Student: The target is a polymerase nucleotidyl transferase domain-containing protein from Actinomycetota.

Target sequence: MATAAEASLTEDERRVVGRLVELMQERFGGRLRSVWLYGSRARSERPGPESDIDLLTIADPDEGTDDGLTAILLVDQAAQELGVERPLVSIKAYDPGWLESRRQIDSFFIRDVDRDKVVLYGEP

Starting binder: GNYTRDSPDGKKLREEAFKVIVEYLKSKKPSPSYLREVRKDLRVGIKGDKIGIQVEFPKPFDDYFPFYVDEKSVSSIEEIVELFREEFLEALN

Predicted structure:
Amino acid sequence: MATAAEASLTEDERRVVGRLVELMQERFGGRLRSVWLYGSRARSERPGPESDIDLLTIADPDEGTDDGLTAILLVDQAAQELGVERPLVSIKAYDPGWLESRRQIDSFFIRDVDRDKVVLYGEP
Amino acid sequence: GNYTRDSPDGKKLREEAFKVIVEYLKSKKPSPSYLREVRKDLRVGIKGDKIGIQVEFPKPFDDYFPFYVDEKSVSSIEEIVELFREEFLEALN
């Protein structure tokens, strides 16, 4: 991932995020549309002491699931599998309808995401 | 002033807008981490001739509130914040 290598991620952070994306593909299957890194880490800014790795996940809706919670638990699994310290990760999980709604109104939030994002999986 | 996201006035406006949001959210007893996410997602900026404040409420509230005011119709951060406060509280009650 050449663009992920340019982000403000340490080697261990890149390993955890890479494994996380693999676990998400396994767990969400065909529902998983995209995983994007955004925020200061995507802008290659020097991280502060409490800087999160910000991830935005787009997945087809599935009633009765909490995709954000699922993804957060997979961070724990990824760090544990790799034997590394769990990084501070913030995950938003939304469906394509949410994404389309935000792009249609050109919200400041989605404008920043679309400008800065590093595509870790799926469509831009 | 200049209310782009990274300008001094934009940053100050964002801080003041966040205080209004916190007053609204107090009754909902949000976790500190939720407030941190709302703060991180709060955006101010310029859209056309207008100063904008846009509030993203992540899950579980999962809501969106945009506010705009003509740059010509205000002369201070205090005026912008008072108009935001009025509209924000009216819309979310």
């Amino acid at each position: 991932m050449a663009t992920a290598a340019e982000a403000s991620l340490t080697e261990d952070e890149r390993r955890v995020v890479g494994r996380l994306v693999e676990l998400m593909q396994e767990r969400f299957g065909g529902r998983l549309r995209s995983v994007w890194l955004y925020g200061s880490r995507a802008r290659s800014e020097r991280p502060g002491p409490e800087s999160d790795i910000d991830l935005l996940t787009i997945a087809d809706p599935d009633e009765g699931t909490d995709d954000g919670l699922t993804a957060i638990l997979l961070v724990d699994q990824a760090a544990q599998e790799l034997g590394v310290e769990r990084p501070l990760v913030s995950i938003k999980a939304y469906d394509p309808g949410w994404l389309e709604s935000r792009r249609q109104i050109d919200s400041f939030f989605i404008r920043d995401v679309d400008r800065d994002k590093v595509v870790l999986y799926g469509e831009p | 002033g200049n209310y782009t996201r990274d300008s001094p006035d934009g940053k100050k406006l964002r801080e003041e807008a966040f205080k209004v949001i916190v007053e609204y959210l107090k009754s909902k007893k949000p976790s500190p981490s939720y407030l941190r996410e709302v703060r991180k997602d709060l955006r101010v900026g310029i859209k056309g001739d207008k100063i904008g404040i846009q509030v993203e409420f992540p899950k579980p509230f999962d809501d969106y509130f945009p506010f705009y005011v003509d740059e010509k119709s205000v002369s201070s951060i205090e005026e912008i914040v008072e108009l935001f406060r009025e509209e924000f509280l009216e819309a979310l009650n």

All structures and binding changes here are computed predictions, not laboratory measurements.

What does p.Asp9Glu/p.Asp41Thr do to the binder?

Tutor: Asp9 has no stable target contact, while Asp41 forms a salt bridge with target Lys92 and rests against Phe109. The design scores far below the start. Thr41 only grazes both partners, so the lost charge pair may matter here.

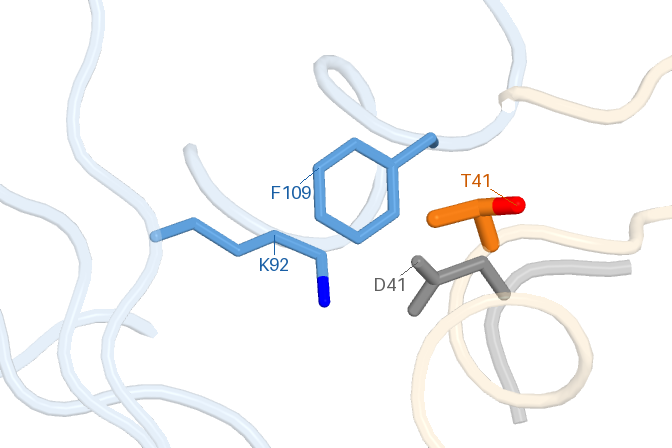
Binder p.Asp41Thr (old side chain gray, new orange) beside target Lys92 and Phe109 (blue). Throughout, dashed lines are the polar contacts of just the one model drawn; a bond that most other predictions lack is treated as absent in the text.

Student: And p.Thr4Ser/p.Asp41Thr?

Tutor: This pairs the same replacement with one in a noncontacting loop. Predicted binding is much weaker, with no reliable pose to interpret.

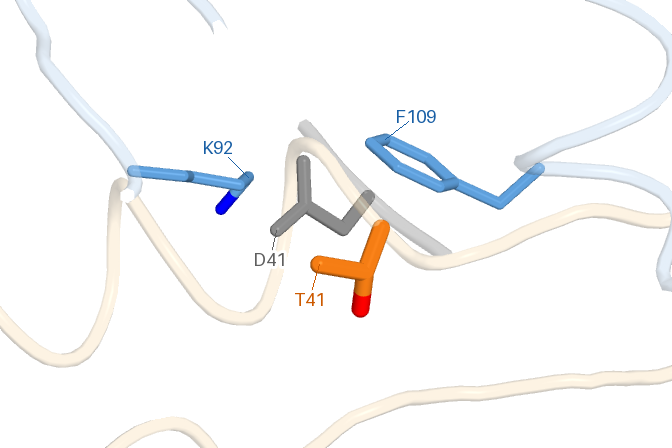
Binder p.Asp41Thr on the earlier pose, near target Lys92 and Phe109.

Student: What about p.Asp41Thr/p.Ile77Val?

Tutor: Ile77, in helix 3, lies off the interface. This also falls far behind the start, its placement uncertain. Suspicion falls on the shared Thr41, though it never appears alone.

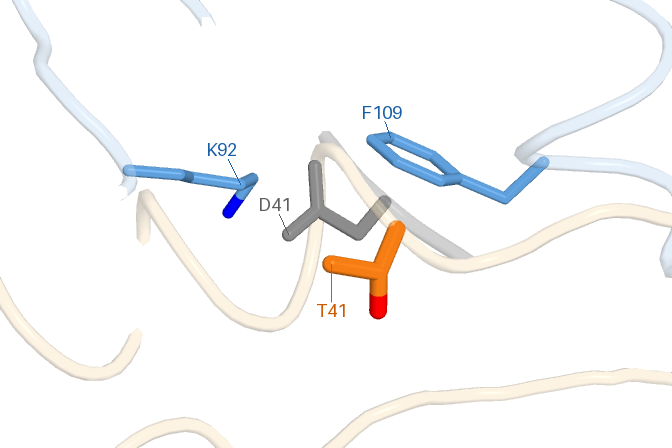
Target Lys92 and Phe109 with binder p.Asp41Thr, overlaid on the earlier pose.

Student: How does p.Glu56Lys/p.Lys59His fare?

Tutor: Glu56 pairs with target Arg102 and touches Phe109; binder Lys59 contacts target Tyr94 and Ala93's backbone. The design scores far lower and has no dependable pose. Lysine facing Arg102 plausibly turns attraction into repulsion.

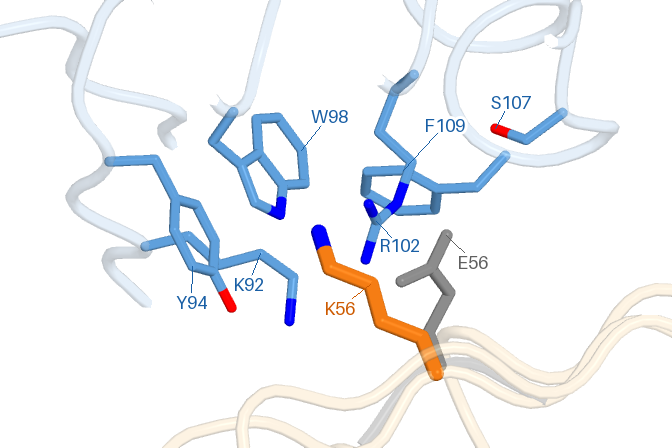
Binder p.Glu56Lys on the earlier pose, near target Trp98, Arg102 and Phe109.

Student: And p.Arg5Pro/p.Pro30Ala?

Tutor: Both sit in loops. Arg5 pairs with target Asp112 but lies near the target's Arg43 and Arg115; binder Pro30 makes no lasting contact. This comes out ahead in the prediction, becoming the best design so far. Neither new residue engages the target, so relief from repulsion may outweigh the lost salt bridge.

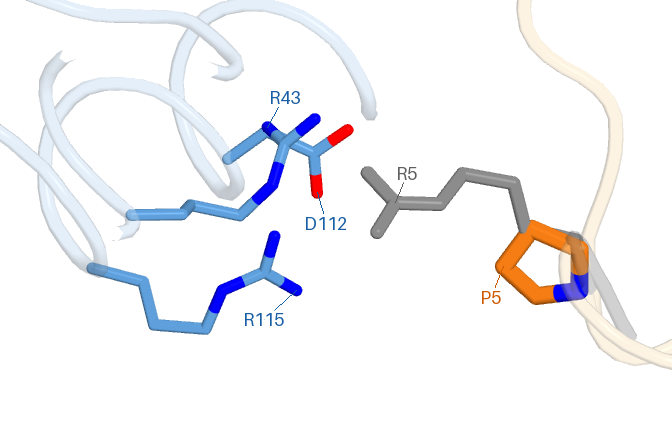
Binder p.Arg5Pro beside target Arg43, Asp112 and Arg115.

Student: Building on that, p.Glu37Asp/p.Gly45Tyr?

Tutor: Glu37 hydrogen-bonds to target Ser90, near Asp52, and binder Gly45 grazes target Phe108. Predicted binding is far weaker, with no settled pose. Aspartate may fall short of Ser90, or tyrosine may crowd Phe108.

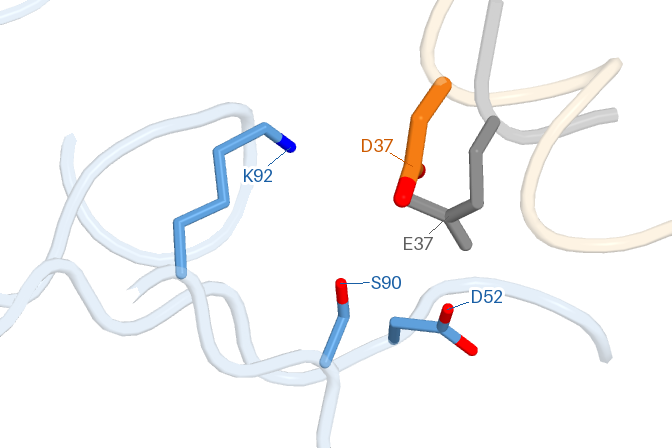
Binder p.Glu37Asp beside target Asp52, Ser90 and Lys92.

Student: What about p.Arg36Lys/p.Arg43Asp?

Tutor: Arg36 pairs with target Asp52. The binder's Arg43 pairs with target Asp112 and lies against Phe108 and Phe109. The replacements are expected to reduce affinity sharply. Placement is uncertain, but aspartate would probably repel Asp112 and cover the rings poorly.

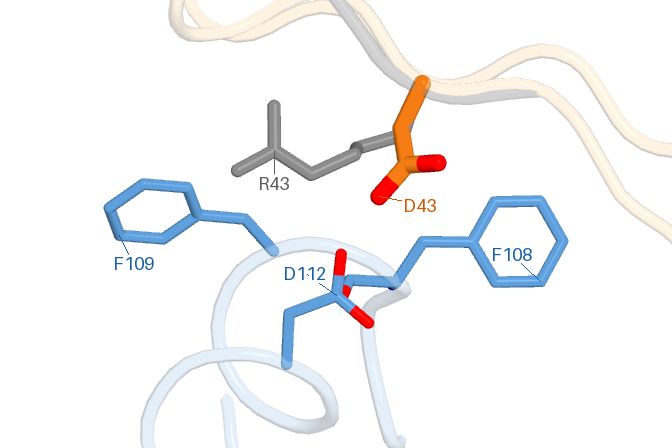
Binder p.Arg43Asp on the earlier pose, near target Phe108, Phe109 and Asp112.

Student: And p.Arg36Gln/p.Val44Thr?

Tutor: This changes the same partner of target Asp52, plus Val44, which brushes target Phe108. It scores far lower, without a trustworthy pose. Glutamine cannot form the salt bridge, and polar threonine may unsettle strand 1.

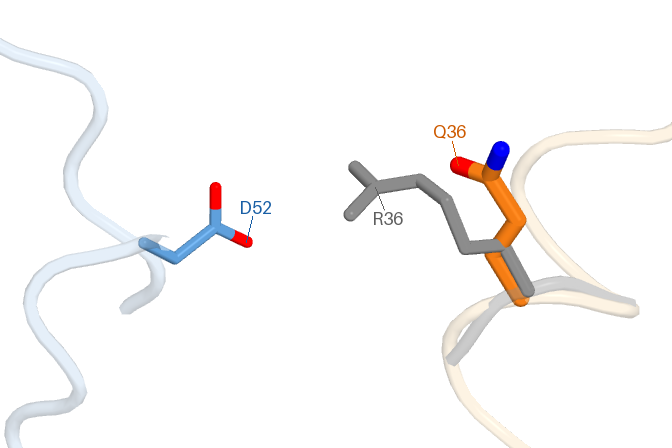
Binder p.Arg36Gln on the earlier pose, near target Asp52.

Student: What happens with p.Asp41Leu/p.Glu56Arg?

Tutor: These acids pair with target Lys92 and Arg102, respectively. The design comes out far behind. No clear pose emerges, but as with lysine, a positive residue 56 may repel Arg102.

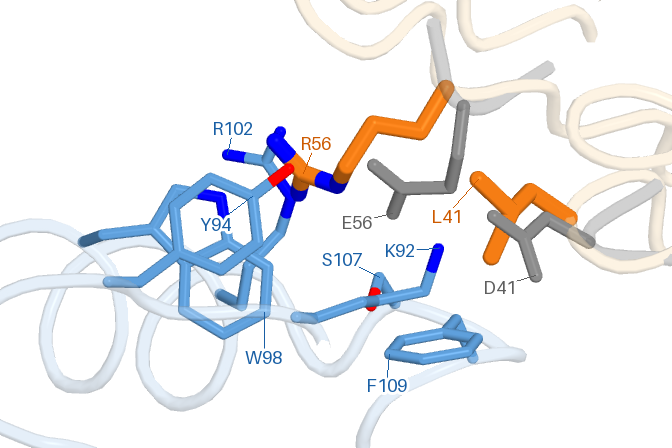
Binder p.Asp41Leu/p.Glu56Arg on the earlier pose, near target Lys92, Arg102 and Phe109.

Student: And p.Glu37His/p.Gly45Met?

Tutor: These again face target Ser90 and Phe108. Predicted binding is much weaker, and the pose is unresolved. Both designs changing this pair remove glutamate and enlarge glycine, so either could be responsible.

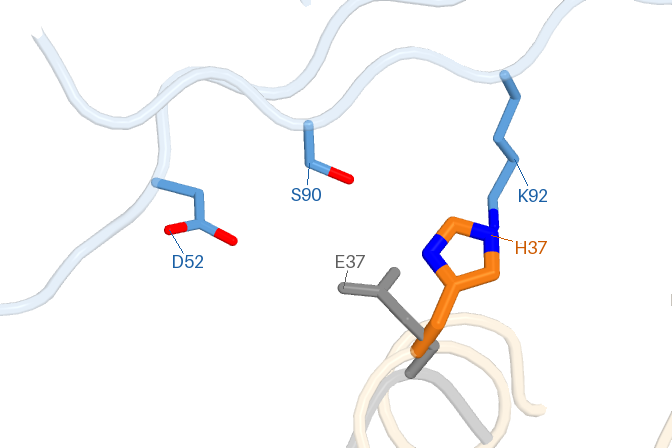
Binder p.Glu37His on the earlier pose, near target Asp52, Ser90 and Lys92.

Student: How about p.Gly1Gln/p.Asp41Thr?

Tutor: Gly1 has no stable contact, and Asp41 still pairs with target Lys92. This scores above the best design so far and replaces it. Gln1 stays free, while Thr41 nestles against target Lys92 and Phe109. Binder Glu37 gains a backbone hydrogen bond with target Lys92, and binder Lys40 settles against target Asp52 and Ser90, though packing on target Ser107 is lost. Helix 2 may sit more snugly. Threonine's earlier designs lacked Gln1, Pro5 and Ala30, so its effect seems to depend on context.

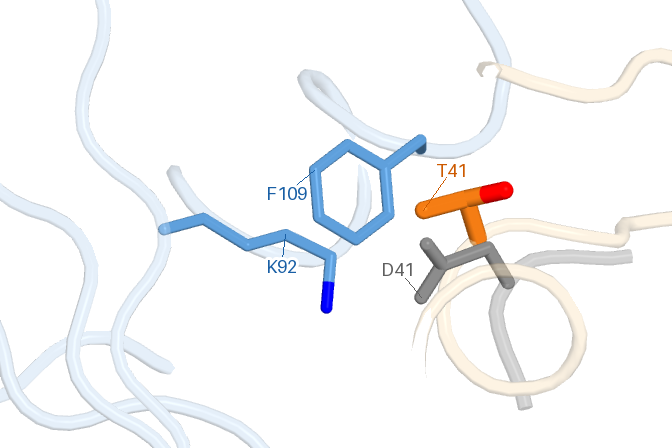
Binder p.Asp41Thr beside target Lys92 and Phe109.

Student: From there, p.Val44Asn/p.Lys47Phe?

Tutor: Val44 brushes target Phe108; Lys47 lies against that ring and hydrogen-bonds to target Ile105's backbone. The design falls far behind, with no reliable placement. Phenylalanine cannot supply that bond, and asparagine may weaken the strand.

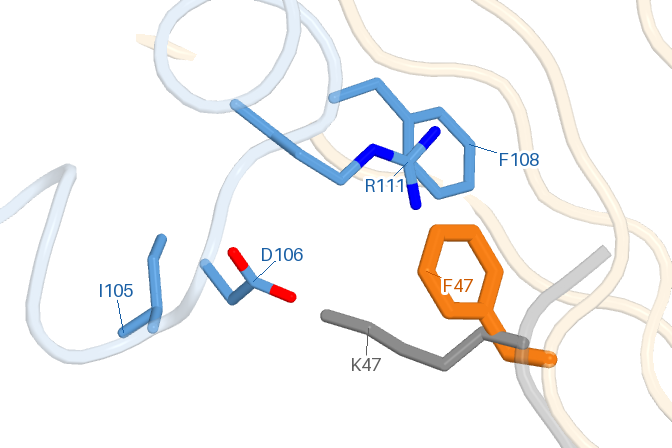
Binder p.Lys47Phe on the earlier pose, near target Ile105 and Phe108.

Student: And p.Thr41Asp/p.Gln54Asp?

Tutor: Thr41 touches target Lys92 and Phe109, while binder Gln54 rests on target Phe108 and bonds to its backbone. Predicted binding is weaker. Asp54 keeps those contacts and Asp41 regains its salt bridge, but binder Glu37 loses hydrogen bonds with target Ser90 and Lys92. That loss may outweigh new bonds elsewhere.

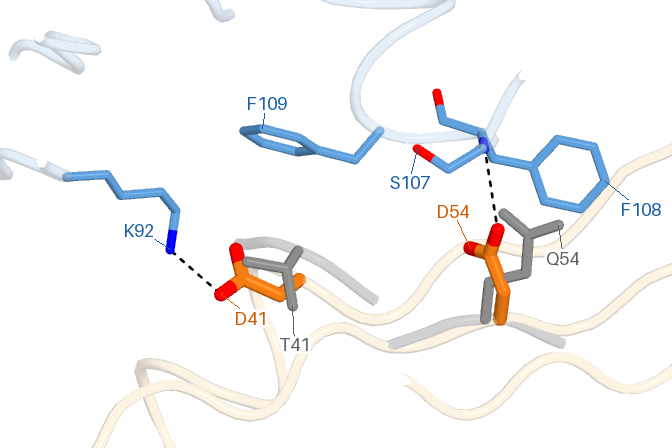
Binder p.Thr41Asp/p.Gln54Asp beside target Lys92, Phe108 and Phe109.

Student: What about p.Lys40Tyr/p.Ile46Lys?

Tutor: Lys40 bridges target Asp52 and Asp54; binder Ile46 skims target Phe108. This is expected to reduce affinity greatly. The pose is uncertain, but tyrosine would leave those acids without the lysine's charge.

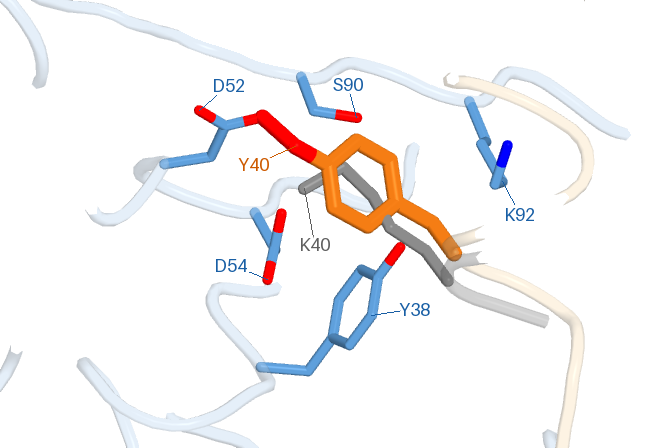
Binder p.Lys40Tyr beside target Asp52, Asp54 and Ser90.

Student: And p.Leu42Phe/p.Leu83Lys?

Tutor: Neither leucine holds a target contact. The prediction is essentially unchanged, and neither replacement is kept. The new residues also stay off the interface, which probably explains the tolerance.

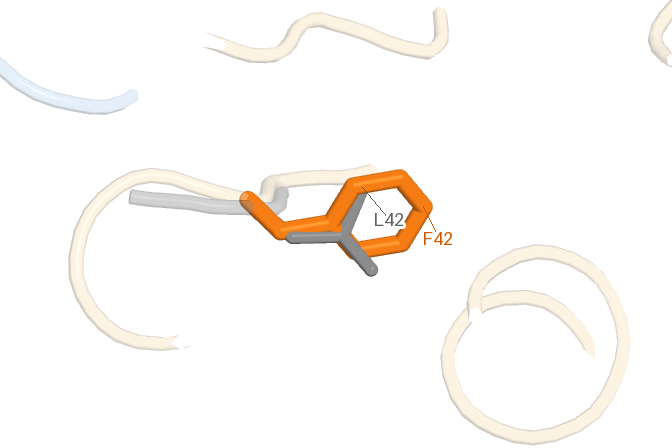
Binder p.Leu42Phe, with no target residue close enough to draw.

Student: How does p.Gly52Ala/p.Tyr64Leu do?

Tutor: Gly52 grazes target Phe108, and Tyr64, in strand 3, lies against target Arg102 and Ile105. The design scores far lower. Ala52 now presses on Phe108, but Leu64 reaches only Arg102. The broad ring may be needed to span both partners, or alanine may crowd the site.

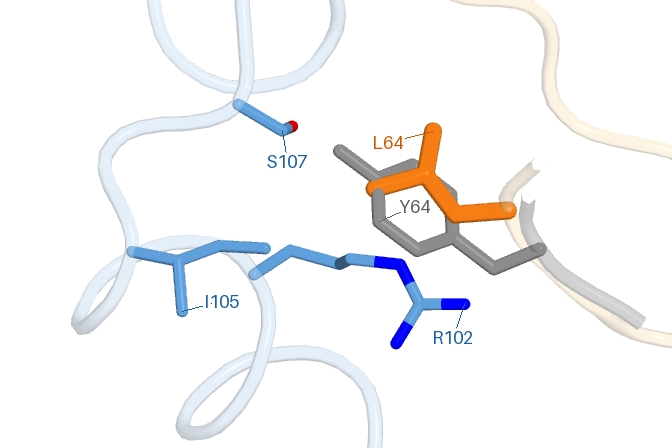
Binder p.Tyr64Leu beside target Arg102, Ile105 and Ser107.

Student: And p.Arg43Tyr/p.Gln54Arg?

Tutor: Both binder residues touch target Phe108, and Arg43 also meets target Phe109 and Asp112. Predicted binding is far weaker, with no convincing pose. Tyrosine forfeits the salt bridge, and arginine may be too long at 54.

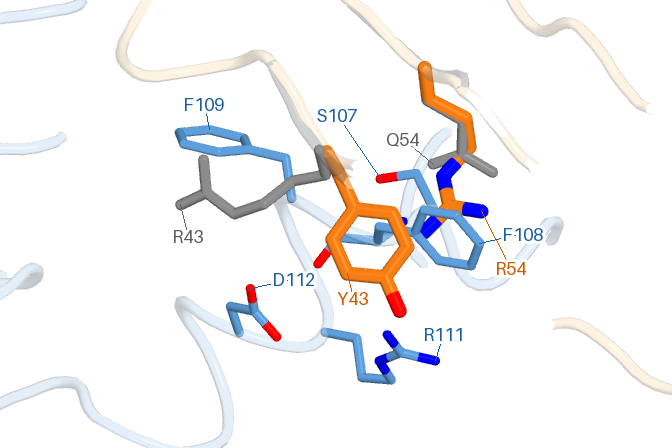
Binder p.Arg43Tyr/p.Gln54Arg on the earlier pose, near target Phe108, Phe109 and Asp112.

Student: What about p.Ser33Phe/p.Asp63Val?

Tutor: Neither Ser33, in helix 2, nor Asp63, in strand 3, steadily touches the target. This comes out ahead and becomes the best design so far. The new residues make no stable contacts either, so contacts don't explain the gain. Valine's preference for strands might steady the fold.

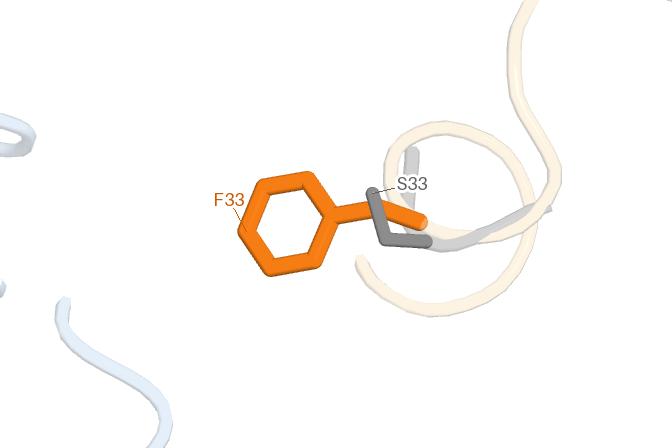
Binder p.Ser33Phe, with no target residue near enough to show.

Student: And p.Lys47Arg/p.Gln54Arg?

Tutor: Both rest on target Phe108, and they bond to the target backbone at Ile105 and Phe108, respectively. The design scores far below the best design so far. Its placement is unreliable, but bulkier arginines may not fit those bonds.

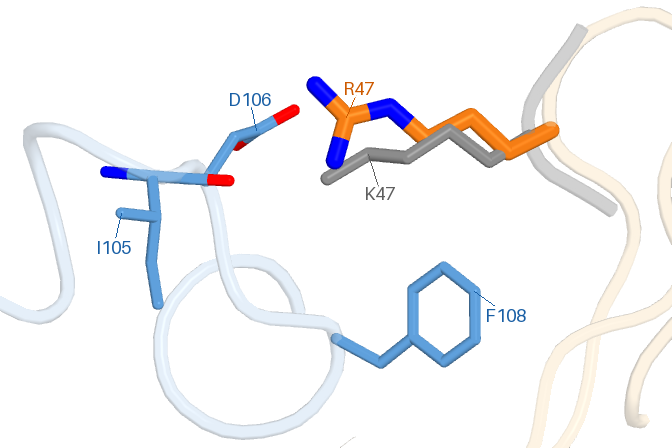
Binder p.Lys47Arg on the earlier pose, near target Ile105, Asp106 and Phe108.

Student: Which design is best overall?

Tutor: The one carrying p.Gly1Gln/p.Arg5Pro/p.Pro30Ala/p.Ser33Phe/p.Asp41Thr/p.Asp63Val. Its predicted binding is far stronger than the start's, and its interface is confidently modelled.

Final binder: QNYTPDSPDGKKLREEAFKVIVEYLKSKKASPFYLREVRKTLRVGIKGDKIGIQVEFPKPFDVYFPFYVDEKSVSSIEEIVELFREEFLEALN

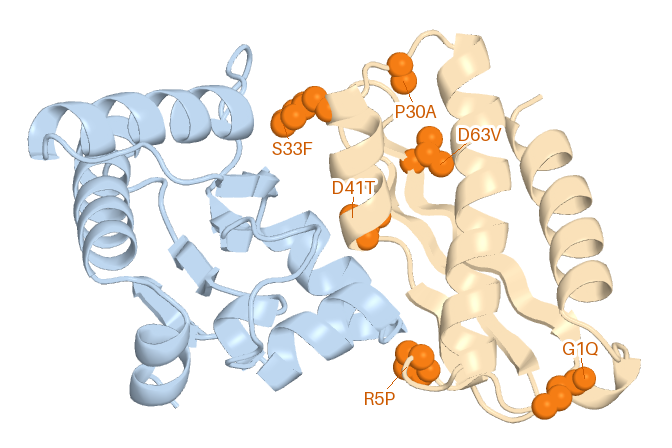
The final complex, with the target pale blue, the binder pale orange and changed side chains as orange spheres.

Student: So what does this target want from a binder?

Tutor: On binder helix 2, the predictions favor positive Arg36 and Lys40 facing the target's acidic Asp52 and Asp54 patch, and Glu37 reaching target Ser90 and Lys92. Binder Thr41 suits target Lys92 and Phe109, though only in some sequence contexts.

On the binder's strands, they favor Arg43, Lys47 and Gln54, whose stems cover target Phe108 while their polar tips find target Asp112 or backbone. Binder Glu56 supplies an acid for target Arg102 and Trp98, and binder Tyr64 a ring across target Arg102, Ile105 and Ser107.

They disfavor charge reversal at binder positions 43 and 56, lost charge at 36 and 40, bulk at 45 and 54, and possibly arginine at 5. Because the replacements come in pairs, each of these preferences remains an inference.